Substitutions in a nanobody against a clostridial microcompartment protein

The nanobody covers a surface formed by several β-strands and a C-terminal helix of its target, a bacterial microcompartment domain-containing protein from Clostridia. All structures here are modelled, and each outcome reflects a computed assessment of the interface, not a measured affinity.

Target sequence: MSYGAYGLVEVLGEANAVLVTDRMLKAADVEYVTQDTKCGGHALIFIGGSISAVTAAVESVKENPPCKVFQSAVISNPSQEMTDIVEMFRNR

Starting nanobody, numbered sequentially along the chain: EVQLVESGGGLVQPGRSLTLSCAASGFTVSTYILGWYRQAPGKQRELVAAIYDWMAAYADSVKGRFTISRDNAKNSIYLQMNSLRPEDTALYYCAALDSYRQVFYWGQGTQVTVSS

The predicted pose of the binder on its target:
Amino acid sequence: MSYGAYGLVEVLGEANAVLVTDRMLKAADVEYVTQDTKCGGHALIFIGGSISAVTAAVESVKENPPCKVFQSAVISNPSQEMTDIVEMFRNR
Amino acid sequence: EVQLVESGGGLVQPGRSLTLSCAASGFTVSTYILGWYRQAPGKQRELVAAIYDWMAAYADSVKGRFTISRDNAKNSIYLQMNSLRPEDTALYYCAALDSYRQVFYWGQGTQVTVSS
């Protein structure tokens, strides 16, 4: 199963990761895919869905951020190489 | 200008070990998702290992034998390959994903040949 887009959001701390994830899941019809937590507490959250849904979810935390968002991105029509990486992390 | 330069390939006997290096310039390895891919003659390129920060993941065919790692001070990533088999023979590529520009950067590759 593939998504029309992935959304990526980087925040500091597990509490902020939960808050941002909840905001994105409530803002649009997107799915939580996986998350990676860096040493030092940064989290990179991956969501998936249609291009429009993922765009809306990511914008919901950029326009009115509940915490500092260090990085965010929408990857539309992801390449097979990108999908392979995300799925490799998801299934680890 | 982003560059990735692989090194450390060579000819080795089955069962031996080899360490590949990938030196990055034009970006900081700690901020990107990085991976090692390989392509054997006549086959499609396949993802072997990926790393983001301390998180690493591996293809089933190499789990337990290969280890990906990162050295932020040297702006480099590595692939430690143990218990090498003839089927590991391939051109190995380092790749970096710039998620904000949605661009993959590729190295030129380093050849690994496992043969008696």

In the starting design, binder L47, A50, A57, L97, F104 and W106 lie along the target helix between E81 and F89. Binder Y52, W54 and M55, in CDR2, meet the target strand carrying D36 to K38, while binder Q102, in CDR3, hydrogen-bonds to the backbone of target V74. Each candidate is made from the incumbent, the best design so far, and compared with it. All substitutions are in the binder.

D53T, in CDR2, counts as a predicted gain in binding. The aspartate only grazes target T37, K38 and C39, and the threonine only grazes target L44. Nearby, binder W54 gains target A43 and binder M55 loses target R92. These contacts do not clearly explain the gain, though shedding a negative charge may help. This candidate becomes the incumbent.

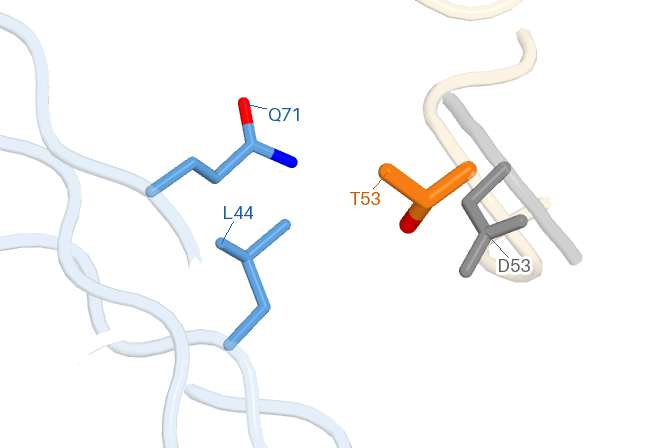
D53T near target L44 and Q71, with the old binder laid onto the new pose, the old side chain gray, the new one orange and target residues blue. Dashes in these pictures mark polar contacts in a single prediction; some don't hold up in repeat predictions, and the text doesn't count them.

The A57F substitution, also in CDR2, severely compromises predicted affinity. The alanine rests against target M88, F89 and R92, whereas the phenylalanine candidate has no reliable bound arrangement. A ring is probably too large for a space that suits a methyl group.

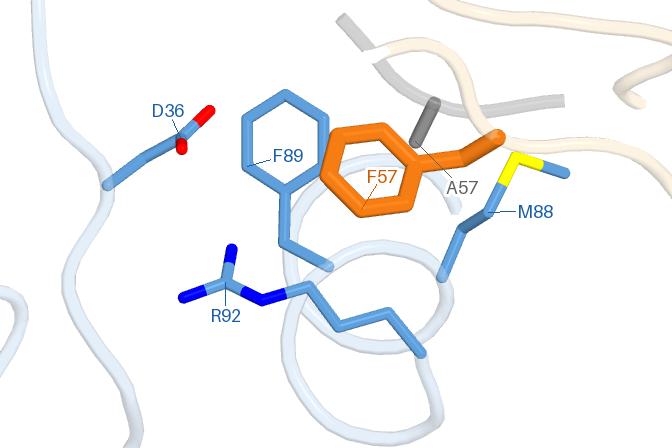
A57F with target D36, M88, F89 and R92.

Once A57V is introduced, the modelled interaction weakens sharply. Again the binder cannot be placed with confidence, so the new contacts are unknown. Even a modest branched side chain appears hard to fit against the end of the target helix, and A57 stays.

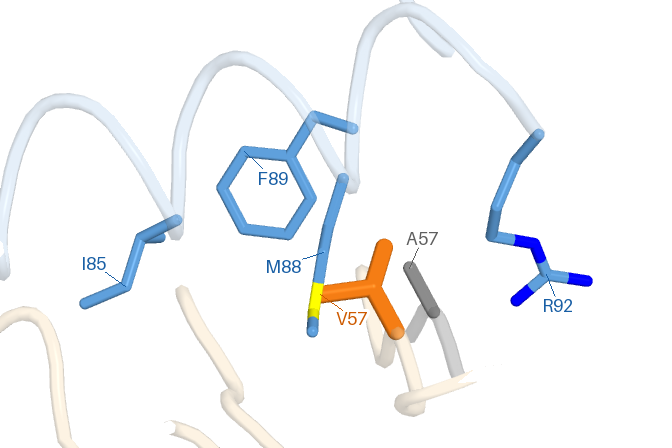
A57V with target I85, M88, F89 and R92.

Predicted binding drops steeply with A50Y. This CDR2 alanine sits against target I85 and F89, and the tyrosine candidate yields no trustworthy pose. The likely cause is bulk that holds the binder away from the helix.

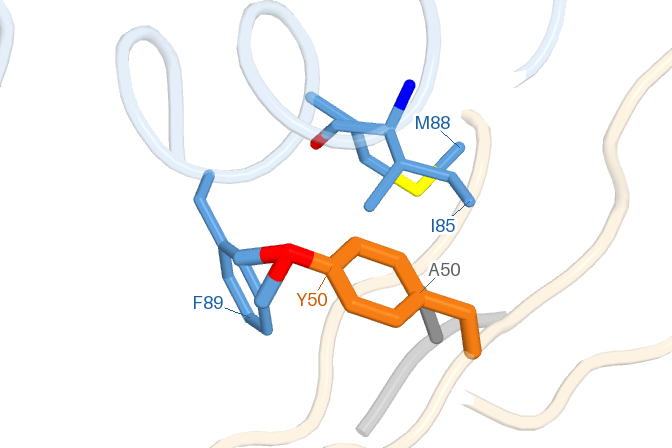
A50Y with target I85, M88 and F89.

L97Y, in CDR3, ranks as a large gain in predicted binding. The leucine contacts only target M82, while the tyrosine reaches both M82 and I75. Binder F104 also picks up target M82, and binder S99 gives up target I75. The longer aromatic side chain plausibly bridges hydrophobic surfaces on the helix and the strand. Y97 is carried forward with T53.

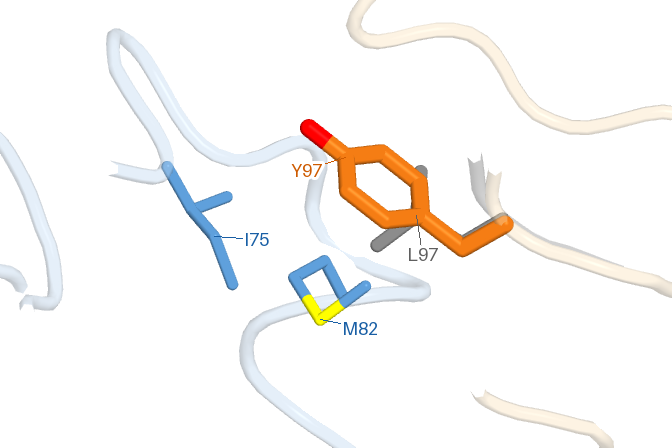
L97Y with target I75 and M82.

The F104Y substitution, in CDR3, lowers predicted affinity. The phenylalanine lies against target E81, M82 and I85. The tyrosine keeps the first two and hydrogen-bonds to the M82 backbone, but loses I85. The polar bond apparently does not repay the lost hydrophobic contact, and F104 is retained.

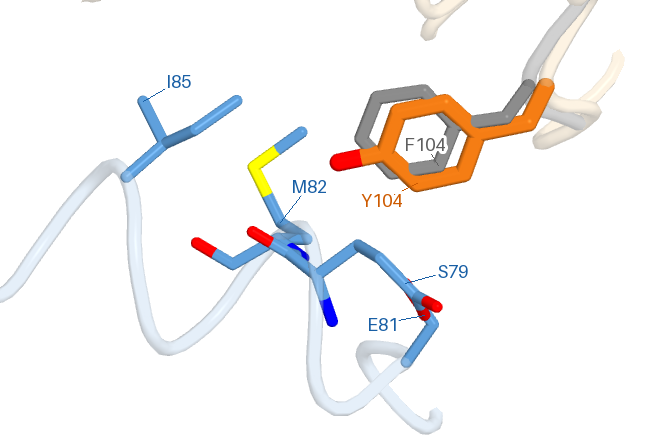
F104Y with target S79, E81, M82 and I85.

When A57V is introduced into the incumbent that now carries Y97, the computed interaction weakens. The valine touches the same target residues as the alanine, M88, F89 and R92, but binder A50 loses target F89. This suggests that extra volume at one position disturbs the close fit of its neighbor.

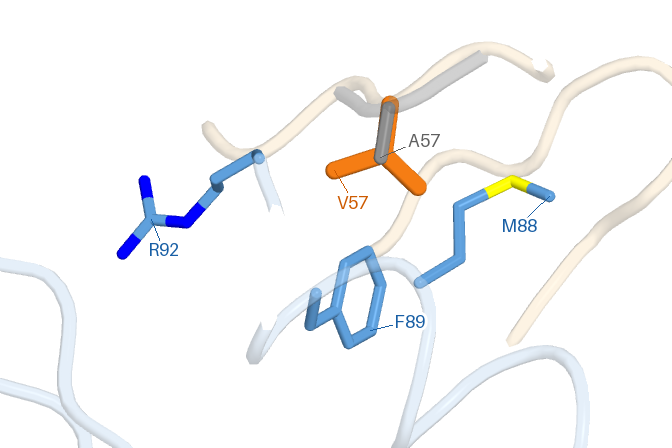
A57V with target M88, F89 and R92.

With T53K, predicted binding rises. Where the threonine only brushes target L44, the lysine lies against target E10 and L44, forms a salt bridge with E10 and hydrogen-bonds to target Q71. A larger side chain seems to suit this site, although the comparison does not separate size from charge. K53 replaces T53 in the incumbent.

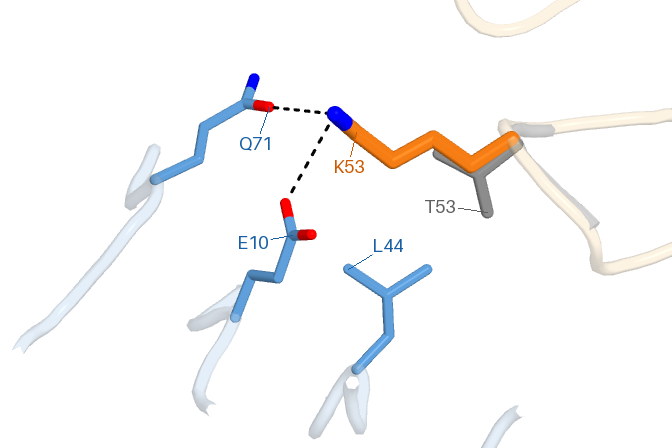
T53K with target E10, L44 and Q71.

M55W, in CDR2, counts as a predicted loss. The methionine contacts target D36, L44, F46 and F89, and the tryptophan keeps these while adding T34, Q35 and R92. However, binder A50 loses target F89 and binder A57 loses target R92. The rigid ring may win its wider reach at the expense of the alanines' fit, so M55 stays.

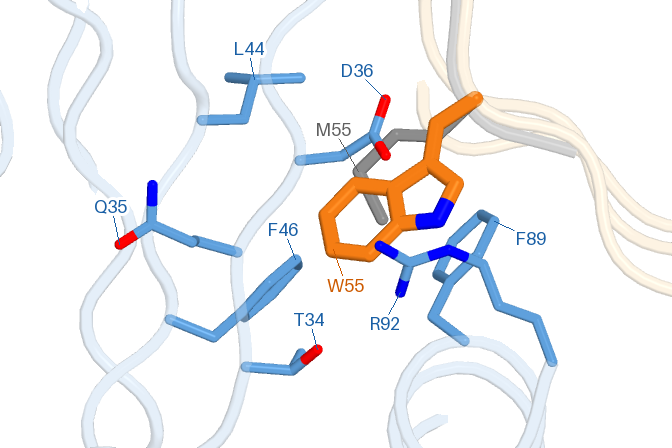
M55W with target T34, Q35, D36, L44, F46, F89 and R92.

The A57F substitution, now made alongside K53 and Y97, reduces expected affinity. The ring keeps target M88 and F89 and exchanges R92 for I85. Binder A50 and Y52 both lose target F89, and Y52 also loses target L8, a pattern again consistent with crowding.

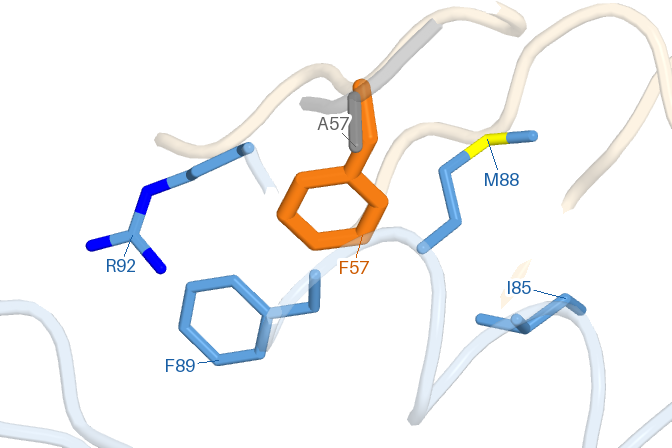
A57F with target I85, M88, F89 and R92.

Once S99L is introduced in CDR3, the modelled interaction strengthens. The serine makes only glancing contact with target A73 and V74, whereas the leucine settles against target L8 and I75. Covering these hydrophobic strand residues probably outweighs the packing lost between binder Q102 and target S76. L99 joins K53 and Y97 in the incumbent.

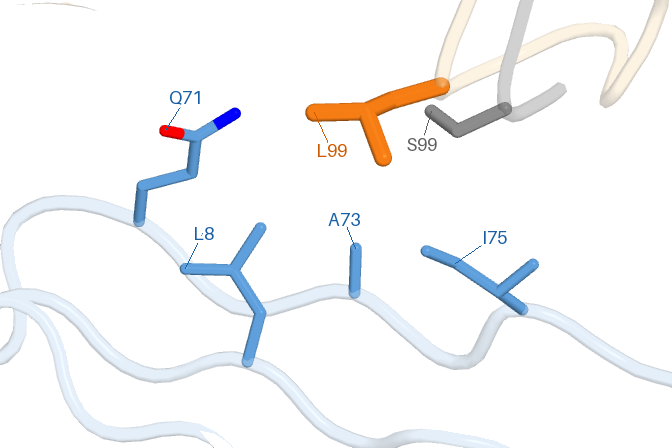
S99L with target L8, Q71, A73 and I75.

Predicted binding stays about level with K53L. The leucine loses the salt bridge to target E10 and the hydrogen bond to target Q71, and only skims these residues and target L44. The lysine's polar bonds therefore seem dispensable, perhaps because the cost of removing water from its charge offsets them. The incumbent keeps K53.

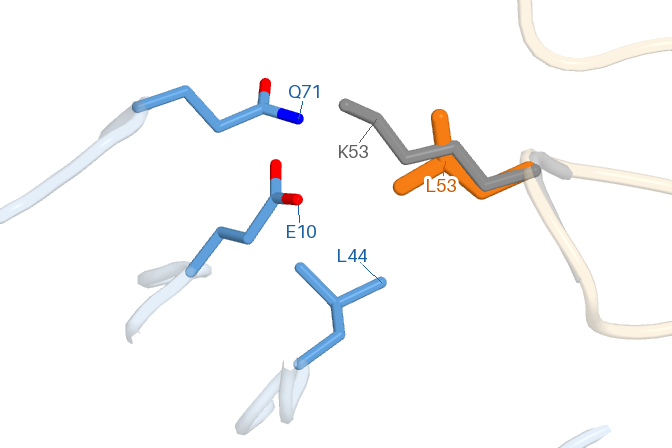
K53L with target E10, L44 and Q71.

Y32K, in CDR1, rates as roughly neutral for predicted binding. Neither side chain makes a lasting contact with the target, which probably explains why such different chemistry is tolerated. The substitution is not carried forward.

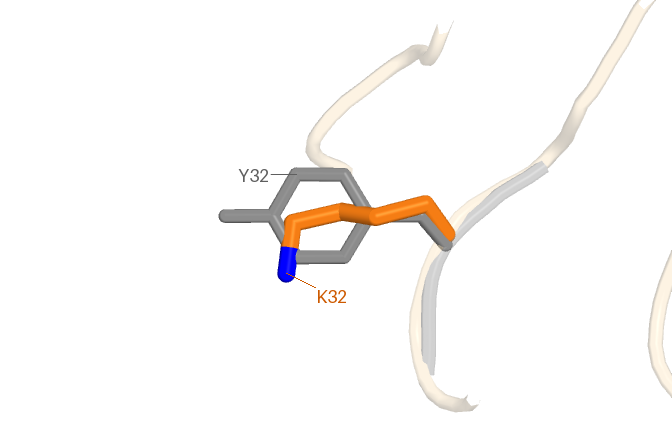
Y32K, with no target residue close enough to be drawn.

The I51W substitution, in CDR2, largely spares predicted affinity. Both residues make only marginal contact with target F89, so the side chain may point mostly away from the interface. Binder K53 and M55 lose their packing against target L44 at no evident cost. The incumbent is unchanged.

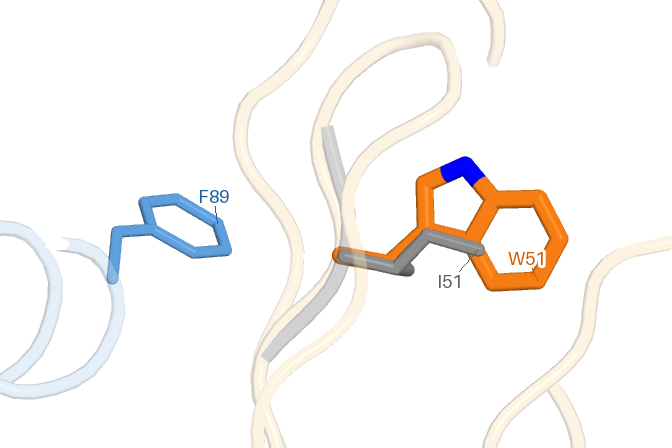
I51W with target F89.

Once I51P is introduced, the computed interaction weakens. The proline, like the isoleucine, scarcely reaches target F89, so the contacts offer no explanation. Proline restricts the backbone and lacks an amide hydrogen, which may unsettle the segment carrying binder A50 and Y52.

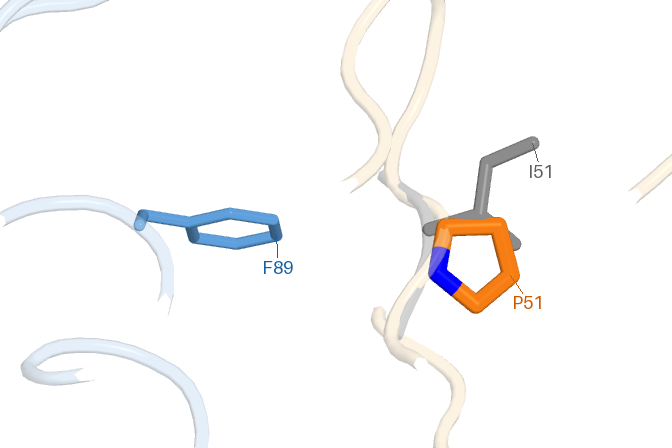
I51P with target F89.

With Y52K, in CDR2, predicted binding drops sharply. The tyrosine lies against target L44 and F89 and hydrogen-bonds to target Q71. The lysine keeps F89 and forms a salt bridge with target D36, but gives up L44 and Q71. The changes spread: binder I33, A50 and K53 lose packing against target M82, I85 and E10, respectively, while binder M55, L99 and Y100 gain contacts with target R92, F46 and E10. The ring appears to seat the binder in a way that a flexible, charged chain cannot, and Y52 stays.

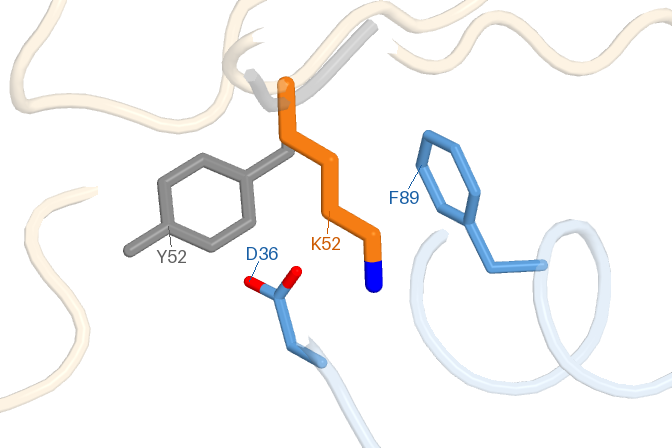
Y52K with target D36 and F89, the old binder laid onto the new pose.

Y97L, a return to the starting residue, registers as a predicted loss. The leucine keeps target M82 but no longer reaches target I75, and binder L99 loses target L8. This supports the inference that the tyrosine helps by spanning helix and strand.

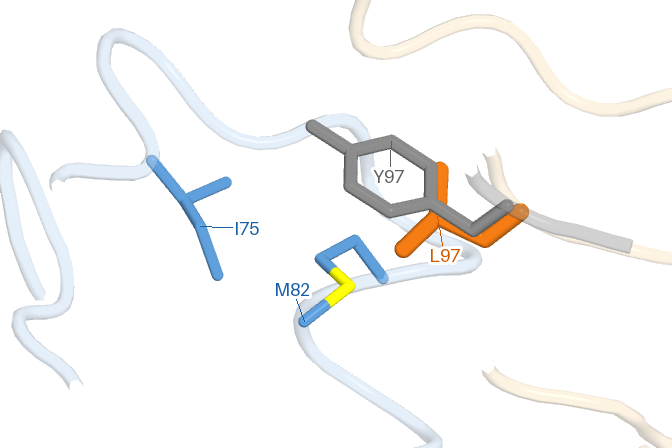
Y97L with target I75 and M82.

The I33T substitution, in CDR1, compromises predicted affinity. The isoleucine contacts target M82 and I85, while the smaller, more polar threonine retains only I85. Binder K53, Y97 and L99 also lose packing against target E10, I75 and L8, respectively, which suggests that I33 helps support both neighboring loops.

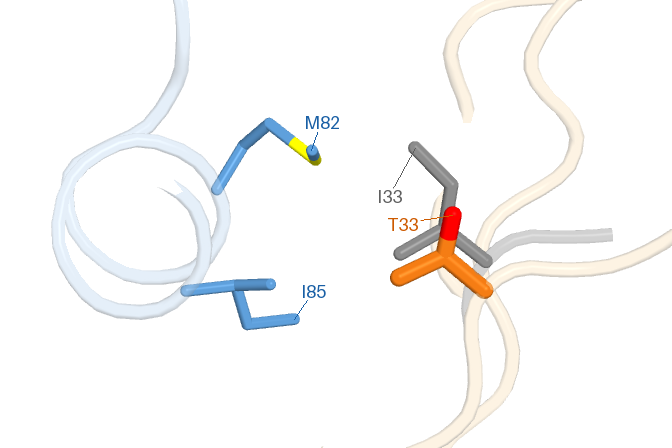
I33T with target M82 and I85.

The best design overall carries D53K, L97Y and S99L relative to the start. Its predicted binding is far better than that of the starting nanobody, and its interface is modelled with confidence.

Final sequence: EVQLVESGGGLVQPGRSLTLSCAASGFTVSTYILGWYRQAPGKQRELVAAIYKWMAAYADSVKGRFTISRDNAKNSIYLQMNSLRPEDTALYYCAAYDLYRQVFYWGQGTQVTVSS

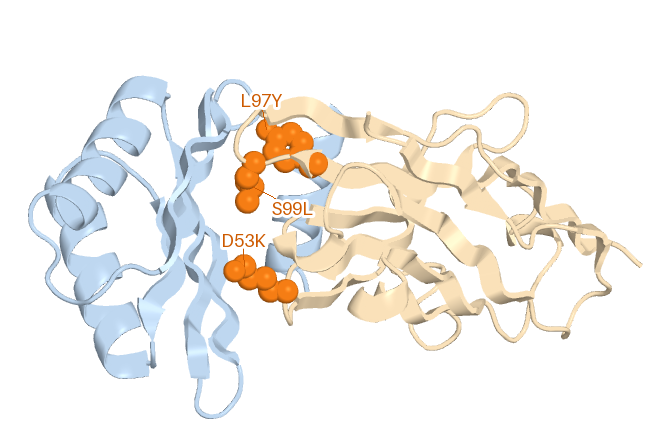
The whole final complex, with the target pale blue, the binder pale orange and the side chains that differ from the start as orange spheres.

The predictions favor a binder that closely covers the hydrophobic surface running from target M82, I85 and F89 on the helix to L8, L44 and I75 on the strands. On the binder, this means tyrosines at 52 and 97 that each span the two regions, nonpolar I33, L99 and F104, a flexible methionine at 55, and small alanines at 50 and 57 against the helix. At binder position 53, lysine and leucine do about equally well, with threonine behind lysine and aspartate behind threonine. Binder Y37, R45, L47 and W106 also meet the helix, and W54 and Q102 meet the strands, but their preferences are untested.

The predictions disfavor added bulk at binder positions 50, 55 and 57, proline at 51, lysine at 52, and more polar replacements at 33 and 104, while tolerating lysine at 32 and tryptophan at 51. On this surface, they favor preserving the close hydrophobic fit over adding a hydrogen bond or salt bridge that disturbs it.